# A helical minibinder at the surface of a cupin domain

A phenylalanine near the end of the target chain offers its aromatic ring to an approaching binder, on a surface that mixes nonpolar side chains with acidic ones. The target is a ChrR-like cupin domain-containing protein from Bacillales, and the binder is a helical minibinder of 65 residues. All structures here, and all verdicts on binding, come from computation rather than experiment.

Target sequence: MNLEAKEFIKILKDNEQLWNDSELVGSKIKSYWGNEDEKEVFIAKFAPDTFVPLHDHPGREFTYVLKGEMRVNNKEFYTGDFLTAGPGDCHEILFVKETVCLIITEKNIQFIN

Starting binder: MSARRLRQFRIFLRAQLEHIARKFGPRAEGDVAYLMRLLARADNGRQFRRLARMIERVWRKYRRQ

That ring is the target's Phe111, and the binder's first helix lays Ile11 and Phe12 against it. The same helix runs from the target's Glu23 and Glu38 to its Phe51, while the third helix meets target Val25 and Asp49. Each trial makes substitutions in the baseline, the best binder so far, and is compared with it.

## The Phe111 ring and the Asp49–Phe51 strand

In trial 1, p.Ile11Ala/p.Arg63Ala ranks far lower than the starting design. Binder Ile11 rests on target Phe111, and binder Arg63 forms a salt bridge with target Asp49. Alanine has neither the reach nor the charge for these roles, which may be why the model finds no reliable placement for the variant.

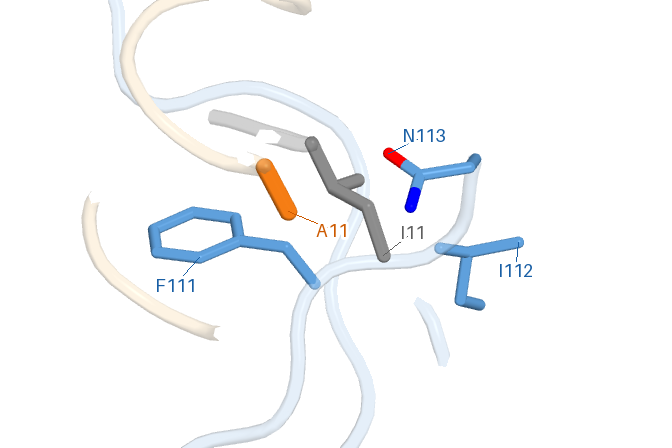
The p.Ile11Ala substitution beside target Phe111, Ile112 and Asn113, with the old side chain gray, the new one orange and target residues blue. Throughout, dashed lines are the polar contacts of just the one model drawn; a bond that most other predictions lack is treated as absent in the text.

Trial 2, p.Ile11Arg/p.Gln16Ser/p.Ala52Phe/p.Arg63Ala, is much less likely to bind, by the model. It alters the same two positions, shortens the glutamine that hydrogen-bonds to the backbone of target Phe51, and puts a ring where alanine just brushes target Val25. No dependable complex emerges to separate these effects.

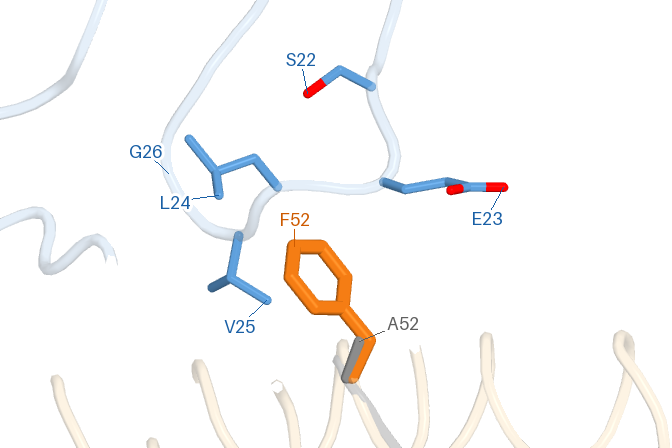
The p.Ala52Phe substitution, overlaid on the baseline pose, near target Ser22 through Gly26.

With p.Arg5Ile/p.Gln16Glu, trial 3 ranks far lower, and its position on the target is uncertain. Isoleucine cannot replace the salt bridge from binder Arg5 to target Glu23. Glutamate keeps the shape of binder Gln16 but lacks its amide donor, a possible handicap against the backbone of target Phe51. The starting design remains the baseline.

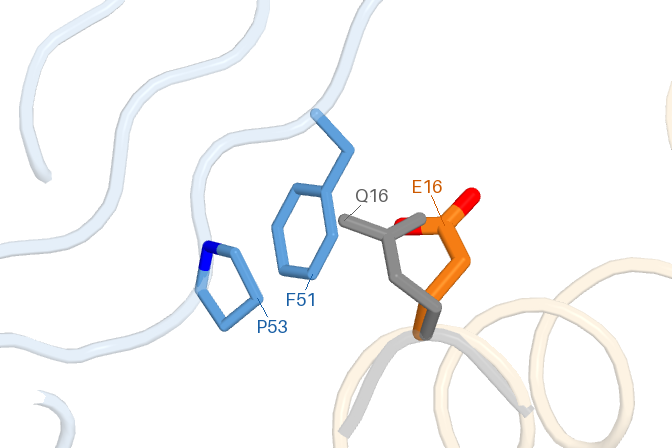
The p.Gln16Glu substitution, overlaid on the baseline pose, with target Phe51 and Pro53.

## The Glu23–Val25 loop

Trial 4 introduces p.Gln8Arg/p.Phe9Gly/p.Arg49Tyr/p.Ala52Gly and ranks far higher. The binder shifts, and position 8 trades contacts with target Gln110 and Phe111 for a salt bridge to Glu23 and a hydrogen bond to Asn108. Binder Gly9 only grazes target Glu23, where phenylalanine had packed, perhaps leaving room for the arginine. Binder Tyr49 reaches target Val25, unlike its unengaged predecessor, while Gly52 stays marginal. The gain belongs to the set, and all four substitutions enter the baseline.

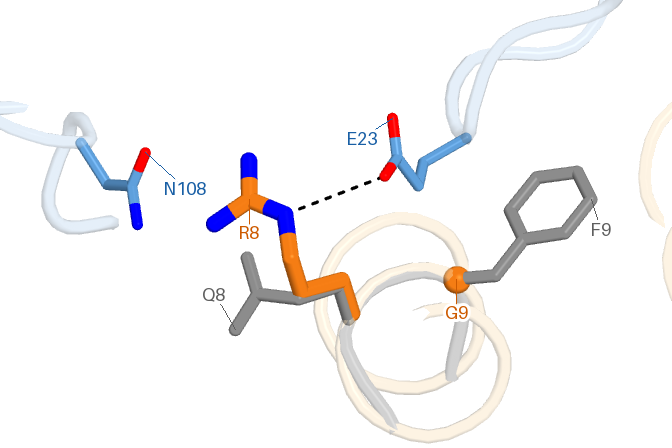
The p.Gln8Arg/p.Phe9Gly substitutions with target Glu23 and Asn108, the old binder overlaid on the new pose.

Trial 5, p.Gly52Phe/p.Glu56Phe, falls far down the ranking and yields no trustworthy pose. Both original residues lie at the fringe of target Val25, with binder Glu56 also near target Gly26 and Thr50. Such light contact need not mean free space, and two rings may crowd the loop.

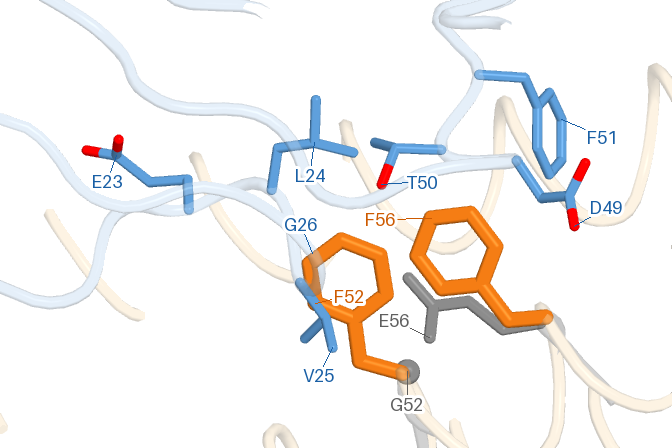
The p.Gly52Phe/p.Glu56Phe substitutions, overlaid on the baseline pose, with target Glu23 through Gly26 and Asp49 through Phe51.

## Asp49 and the third helix

The model judges trial 6, p.Phe48Tyr/p.Arg60Thr, more likely to bind. Binder Arg60 only packs against target Asp49, whereas threonine hydrogen-bonds to it, so a short hydroxyl side chain may fit this carboxylate better. Position 48 still just skims target Val25. Elsewhere, binder Phe12 recovers contacts with target Val25 and Pro53 that trial 4 had cost, while binder Tyr49 leaves Val25. Both substitutions are kept.

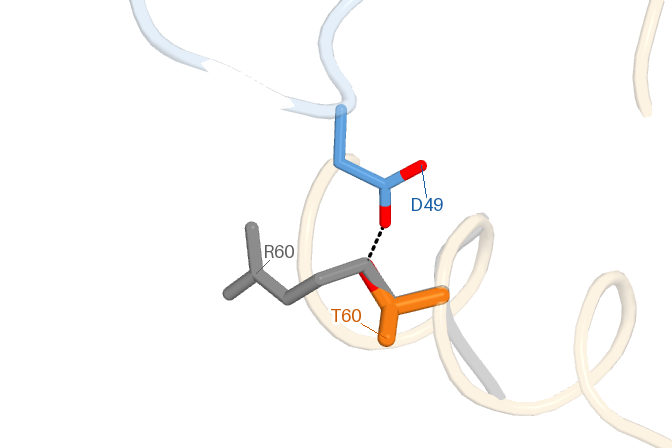
The p.Arg60Thr substitution beside target Asp49.

Trial 7 makes p.Lys23Met/p.Trp59Phe and ranks far lower, without a credible docked structure. Binder Lys23 pairs with target Glu92, and binder Trp59 packs on target Asp49, Phe51 and Leu94 while hydrogen-bonding to the Asp49 backbone. The replacements look conservative in shape, but they remove a charge and the indole NH, either of which could matter.

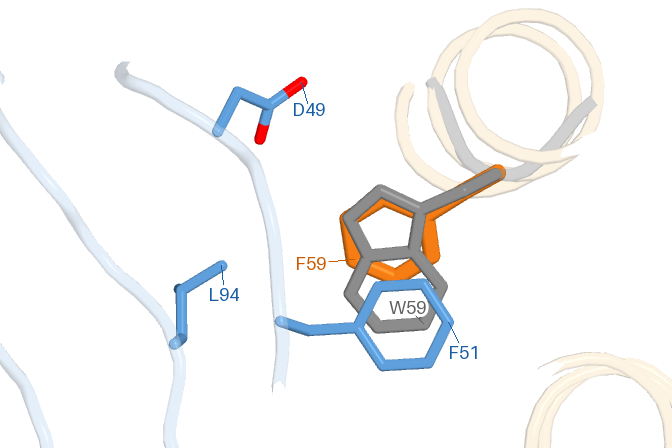
The p.Trp59Phe substitution, overlaid on the baseline pose, with target Asp49, Phe51 and Leu94.

## The first helix, from Glu23 to Pro53

For p.Arg8Leu/p.Arg14Ala/p.Glu18Thr/p.Arg64Lys, trial 8, the model makes binding far less likely. Leucine still packs on target Glu23 but gives up the arginine's salt bridge and its hydrogen bond to the backbone of target Ile109. Binder position 18 loses target Asn113, while positions 14 and 64 have little contact to lose. The pose moves, and the distant bridge from binder Lys23 to target Glu92 breaks.

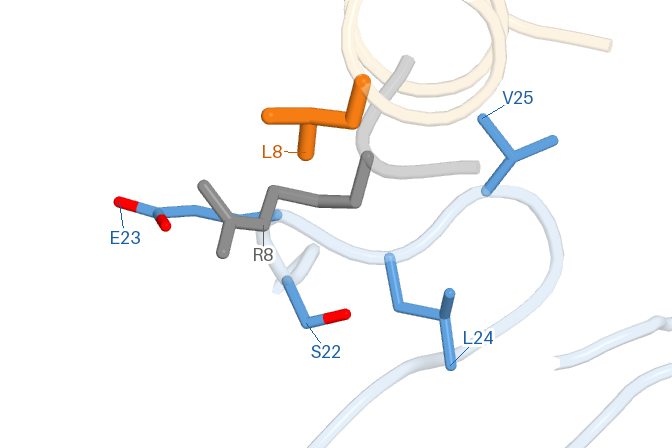
The p.Arg8Leu substitution near target Ser22 through Val25, the old binder overlaid on the new pose.

Trial 9, p.Arg8Tyr/p.Glu18Ile, also ranks far lower, this time with no reliable pose. Tyrosine can donate a hydrogen bond but cannot balance the charge of target Glu23. That suggests position 8 benefits from a cation, although both this trial and the previous one also replace binder Glu18, which packs on target Asn113.

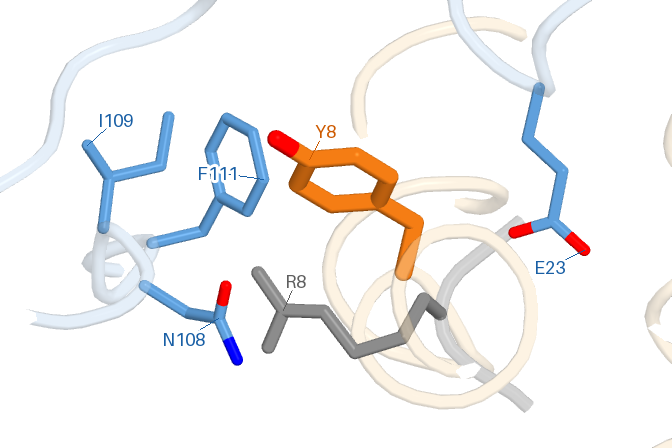
The p.Arg8Tyr substitution among target Glu23, Asn108, Ile109 and Phe111.

In trial 10, p.Leu13Tyr/p.Ala15Thr lands far below the baseline and cannot be placed with confidence. Binder Leu13 touches target Val25, and binder Ala15 sits against target Pro53 and Phe111. Both replacements add bulk and a hydroxyl at nonpolar contacts, and threonine is also less suited to a helix than alanine.

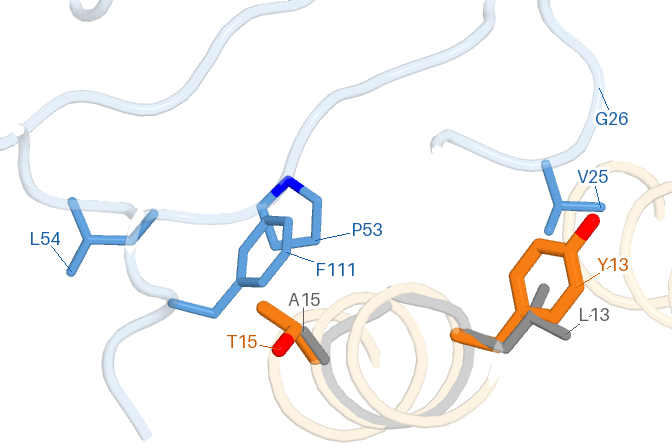
The p.Leu13Tyr/p.Ala15Thr substitutions, overlaid on the baseline pose, with target Val25, Pro53 and Phe111.

Trial 11 combines p.Arg4Leu/p.Glu18Leu/p.Tyr48Met/p.Arg63Asp and is far less likely to bind, by the model. Binder Arg4 bridges to target Glu23 and Glu40, which leucine cannot do, and aspartate at position 63 would face the like charge of target Asp49. Electrostatics is a plausible cause, but without a settled pose the changes at positions 18 and 48 cannot be excluded.

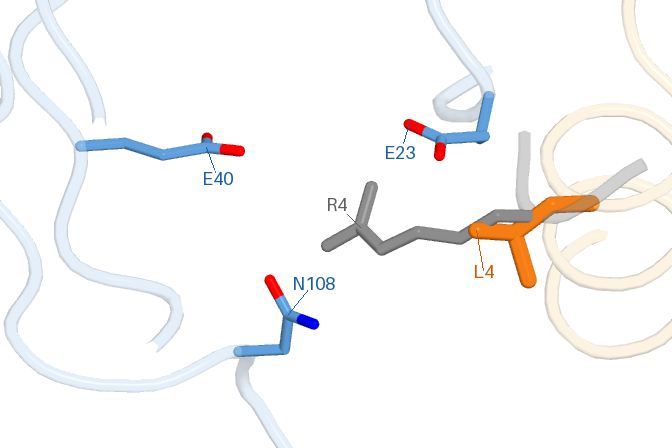
The p.Arg4Leu substitution with target Glu23, Glu40 and Asn108.

## The patch between Leu24 and Phe111

Trial 12, p.Phe12Tyr/p.Glu56Val, ranks higher. Binder Tyr12 keeps the ring's contacts with target Leu24, Val25 and Phe111, and exchanges Val52 and Pro53 for Ile109. Binder Val56 packs on target Asp49 as well as Thr50, and removing a negative charge beside that aspartate may ease repulsion. Binder Arg5 also gains a salt bridge to target Glu23. The pair is carried into the baseline.

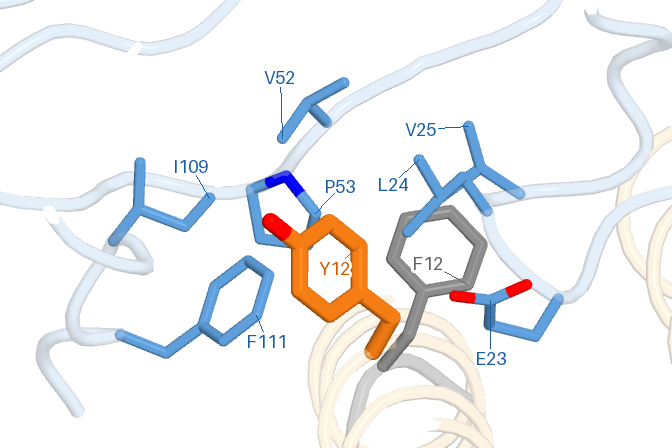
The p.Phe12Tyr substitution among target Leu24, Val25, Val52, Pro53, Ile109 and Phe111.

With p.Arg8Gln/p.Gly9Met/p.Tyr12Asn/p.Tyr49Phe, trial 13 ranks lower, and the binder shifts. Gln8 and Met9 pack on target Glu23, but the arginine's bridges to Glu23 and Glu40 are gone. Binder Asn12 hydrogen-bonds to the target's Glu23 backbone and keeps Phe111, yet loses Leu24, Val25 and Ile109. Binder position 49 keeps target Asp21 and gains Val25, but lets go of Ser22 and Gly26 through Lys28. The new contacts apparently fail to repay the lost ones.

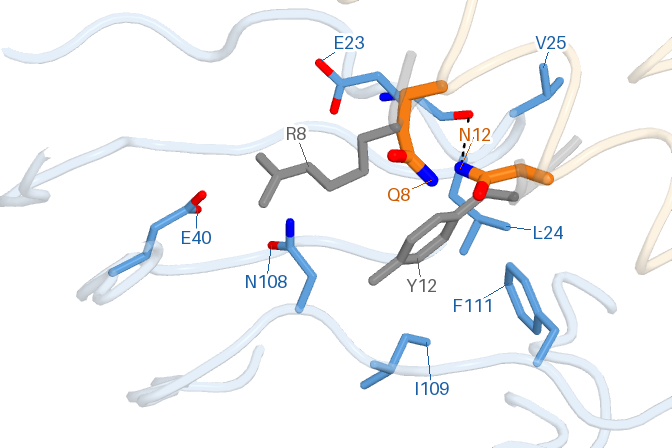
The p.Arg8Gln/p.Tyr12Asn substitutions with target Glu23, Leu24, Val25, Glu40, Ile109 and Phe111.

By the model, p.Arg5Tyr/p.Ala15Leu leaves trial 14 much less likely to bind, with no convincing complex. It removes a salt bridge to target Glu23 and enlarges the alanine against target Phe111. Together with trials 3 and 10, this hints at a need for charge at binder position 5 and small size at 15, though neither is tested alone.

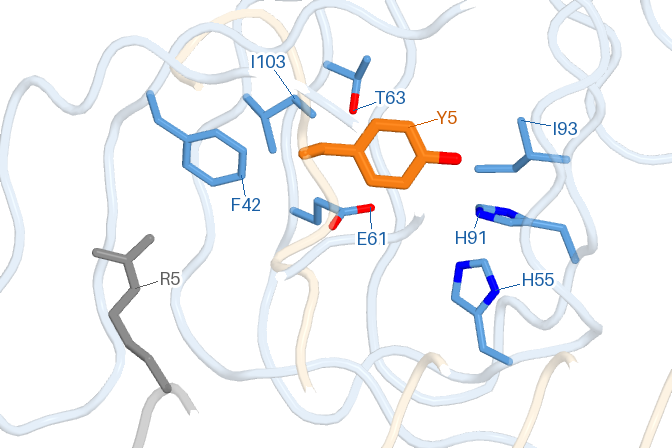
The p.Arg5Tyr substitution, overlaid on the baseline pose, with target Phe42, His55, Glu61 and His91 among the residues drawn.

## The nonpolar surfaces at Phe51 and Phe111

Trial 15, p.Ile20Phe/p.Arg46Glu, ranks far lower. Binder Ile20 packs on target Phe51, but the larger ring finds no stable contact, and binder Gln16 loses its packing there too. At position 46, a faint contact with target Asp21 disappears, possibly because glutamate is repelled by the acidic loop.

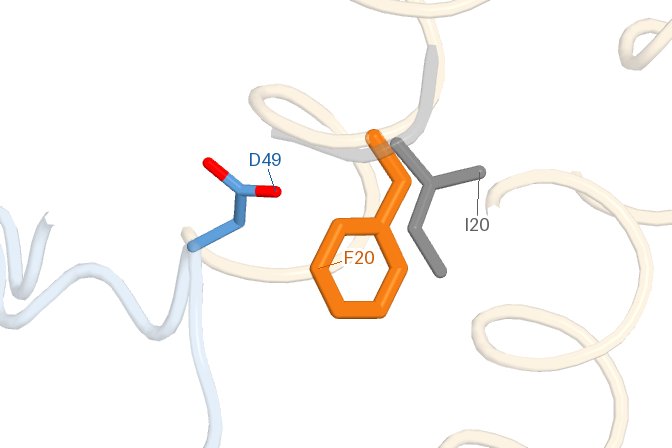
The p.Ile20Phe substitution with target Asp49, the old binder overlaid on the new pose.

The substitutions of trial 16, p.Arg4Phe/p.Ile11Phe/p.Tyr12Trp/p.Leu13Tyr, put it far below the baseline, with its pose unresolved. Binder Arg4 and Leu13 are only lightly engaged by now, but Ile11 and Tyr12 both press on target Phe111. Larger rings at these adjacent positions may overfill the patch.

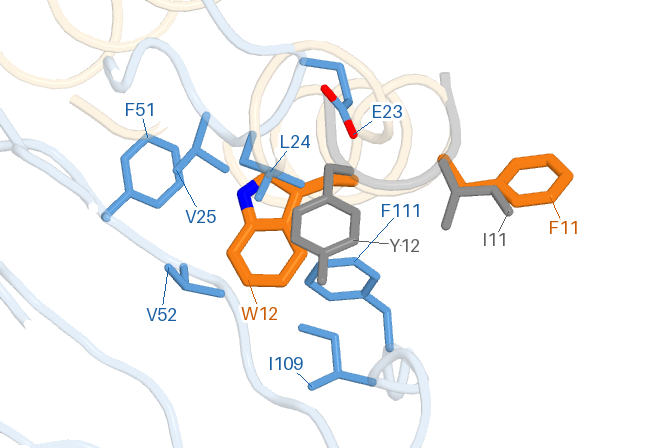
The p.Ile11Phe/p.Tyr12Trp substitutions, overlaid on the baseline pose, with target Leu24, Val25, Phe51, Ile109 and Phe111.

Trial 17, p.Arg46Gln/p.Ile55Met, is far less likely to bind, by the model. Binder position 46 stays at the edge of target Asp21, but flexible methionine loses the contact that branched Ile55 makes with target Phe51. Binder Ile11 also slips off target Phe111, and Tyr12 off Val25. The local changes alone do not readily explain so large a drop.

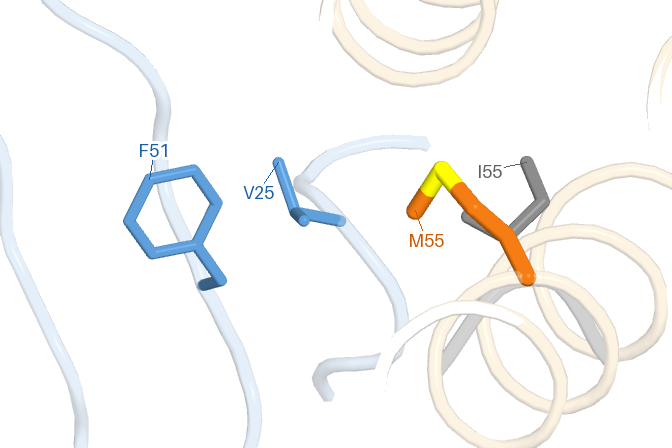
The p.Ile55Met substitution near target Val25 and Phe51.

## The interface as a whole

The best design is that of trial 12, which accumulates p.Gln8Arg/p.Phe9Gly/p.Phe12Tyr/p.Phe48Tyr/p.Arg49Tyr/p.Ala52Gly/p.Glu56Val/p.Arg60Thr. It ranks far higher than the start, and its interface is predicted with confidence.

Final binder: MSARRLRRGRIYLRAQLEHIARKFGPRAEGDVAYLMRLLARADNGRQYYRLGRMIVRVWTKYRRQ

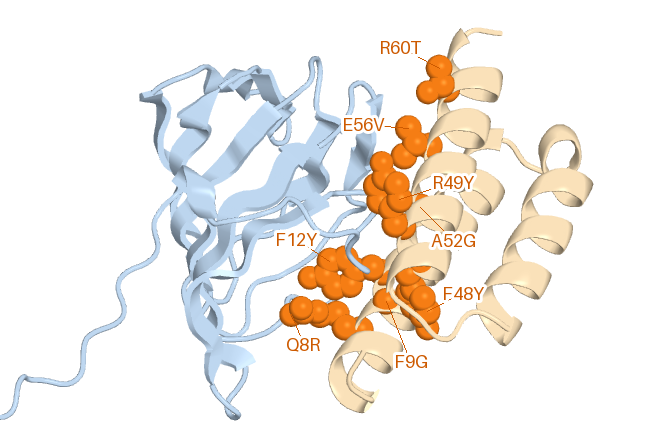
The final complex, with the target pale blue, the binder pale orange and side chains that differ from the start as orange spheres.

Because substitutions always come in groups, preferences at single positions are inferences. The predictions favor arginines at binder positions 5 and 8 for target Glu23, the latter also reaching Glu40. For the target's nonpolar patch around Leu24, Val25 and Phe111, they favor tyrosine or phenylalanine at position 12, flanked by Ile11 and a small Ala15.

Target Phe51 appears best served by binder Gln16 and Trp59, which hydrogen-bond to its strand's backbone, along with His19 and the branched Ile20 and Ile55. Around target Asp49, the preferred arrangement is uncharged Val56, hydrogen-bonding Thr60 and cationic Arg63. Binder Tyr49 lies along the target loop that begins at Asp21.

The predictions disfavor removing the bridging arginines, placing acids near the target's carboxylates, and adding bulk at binder positions 11, 13, 15 and 52.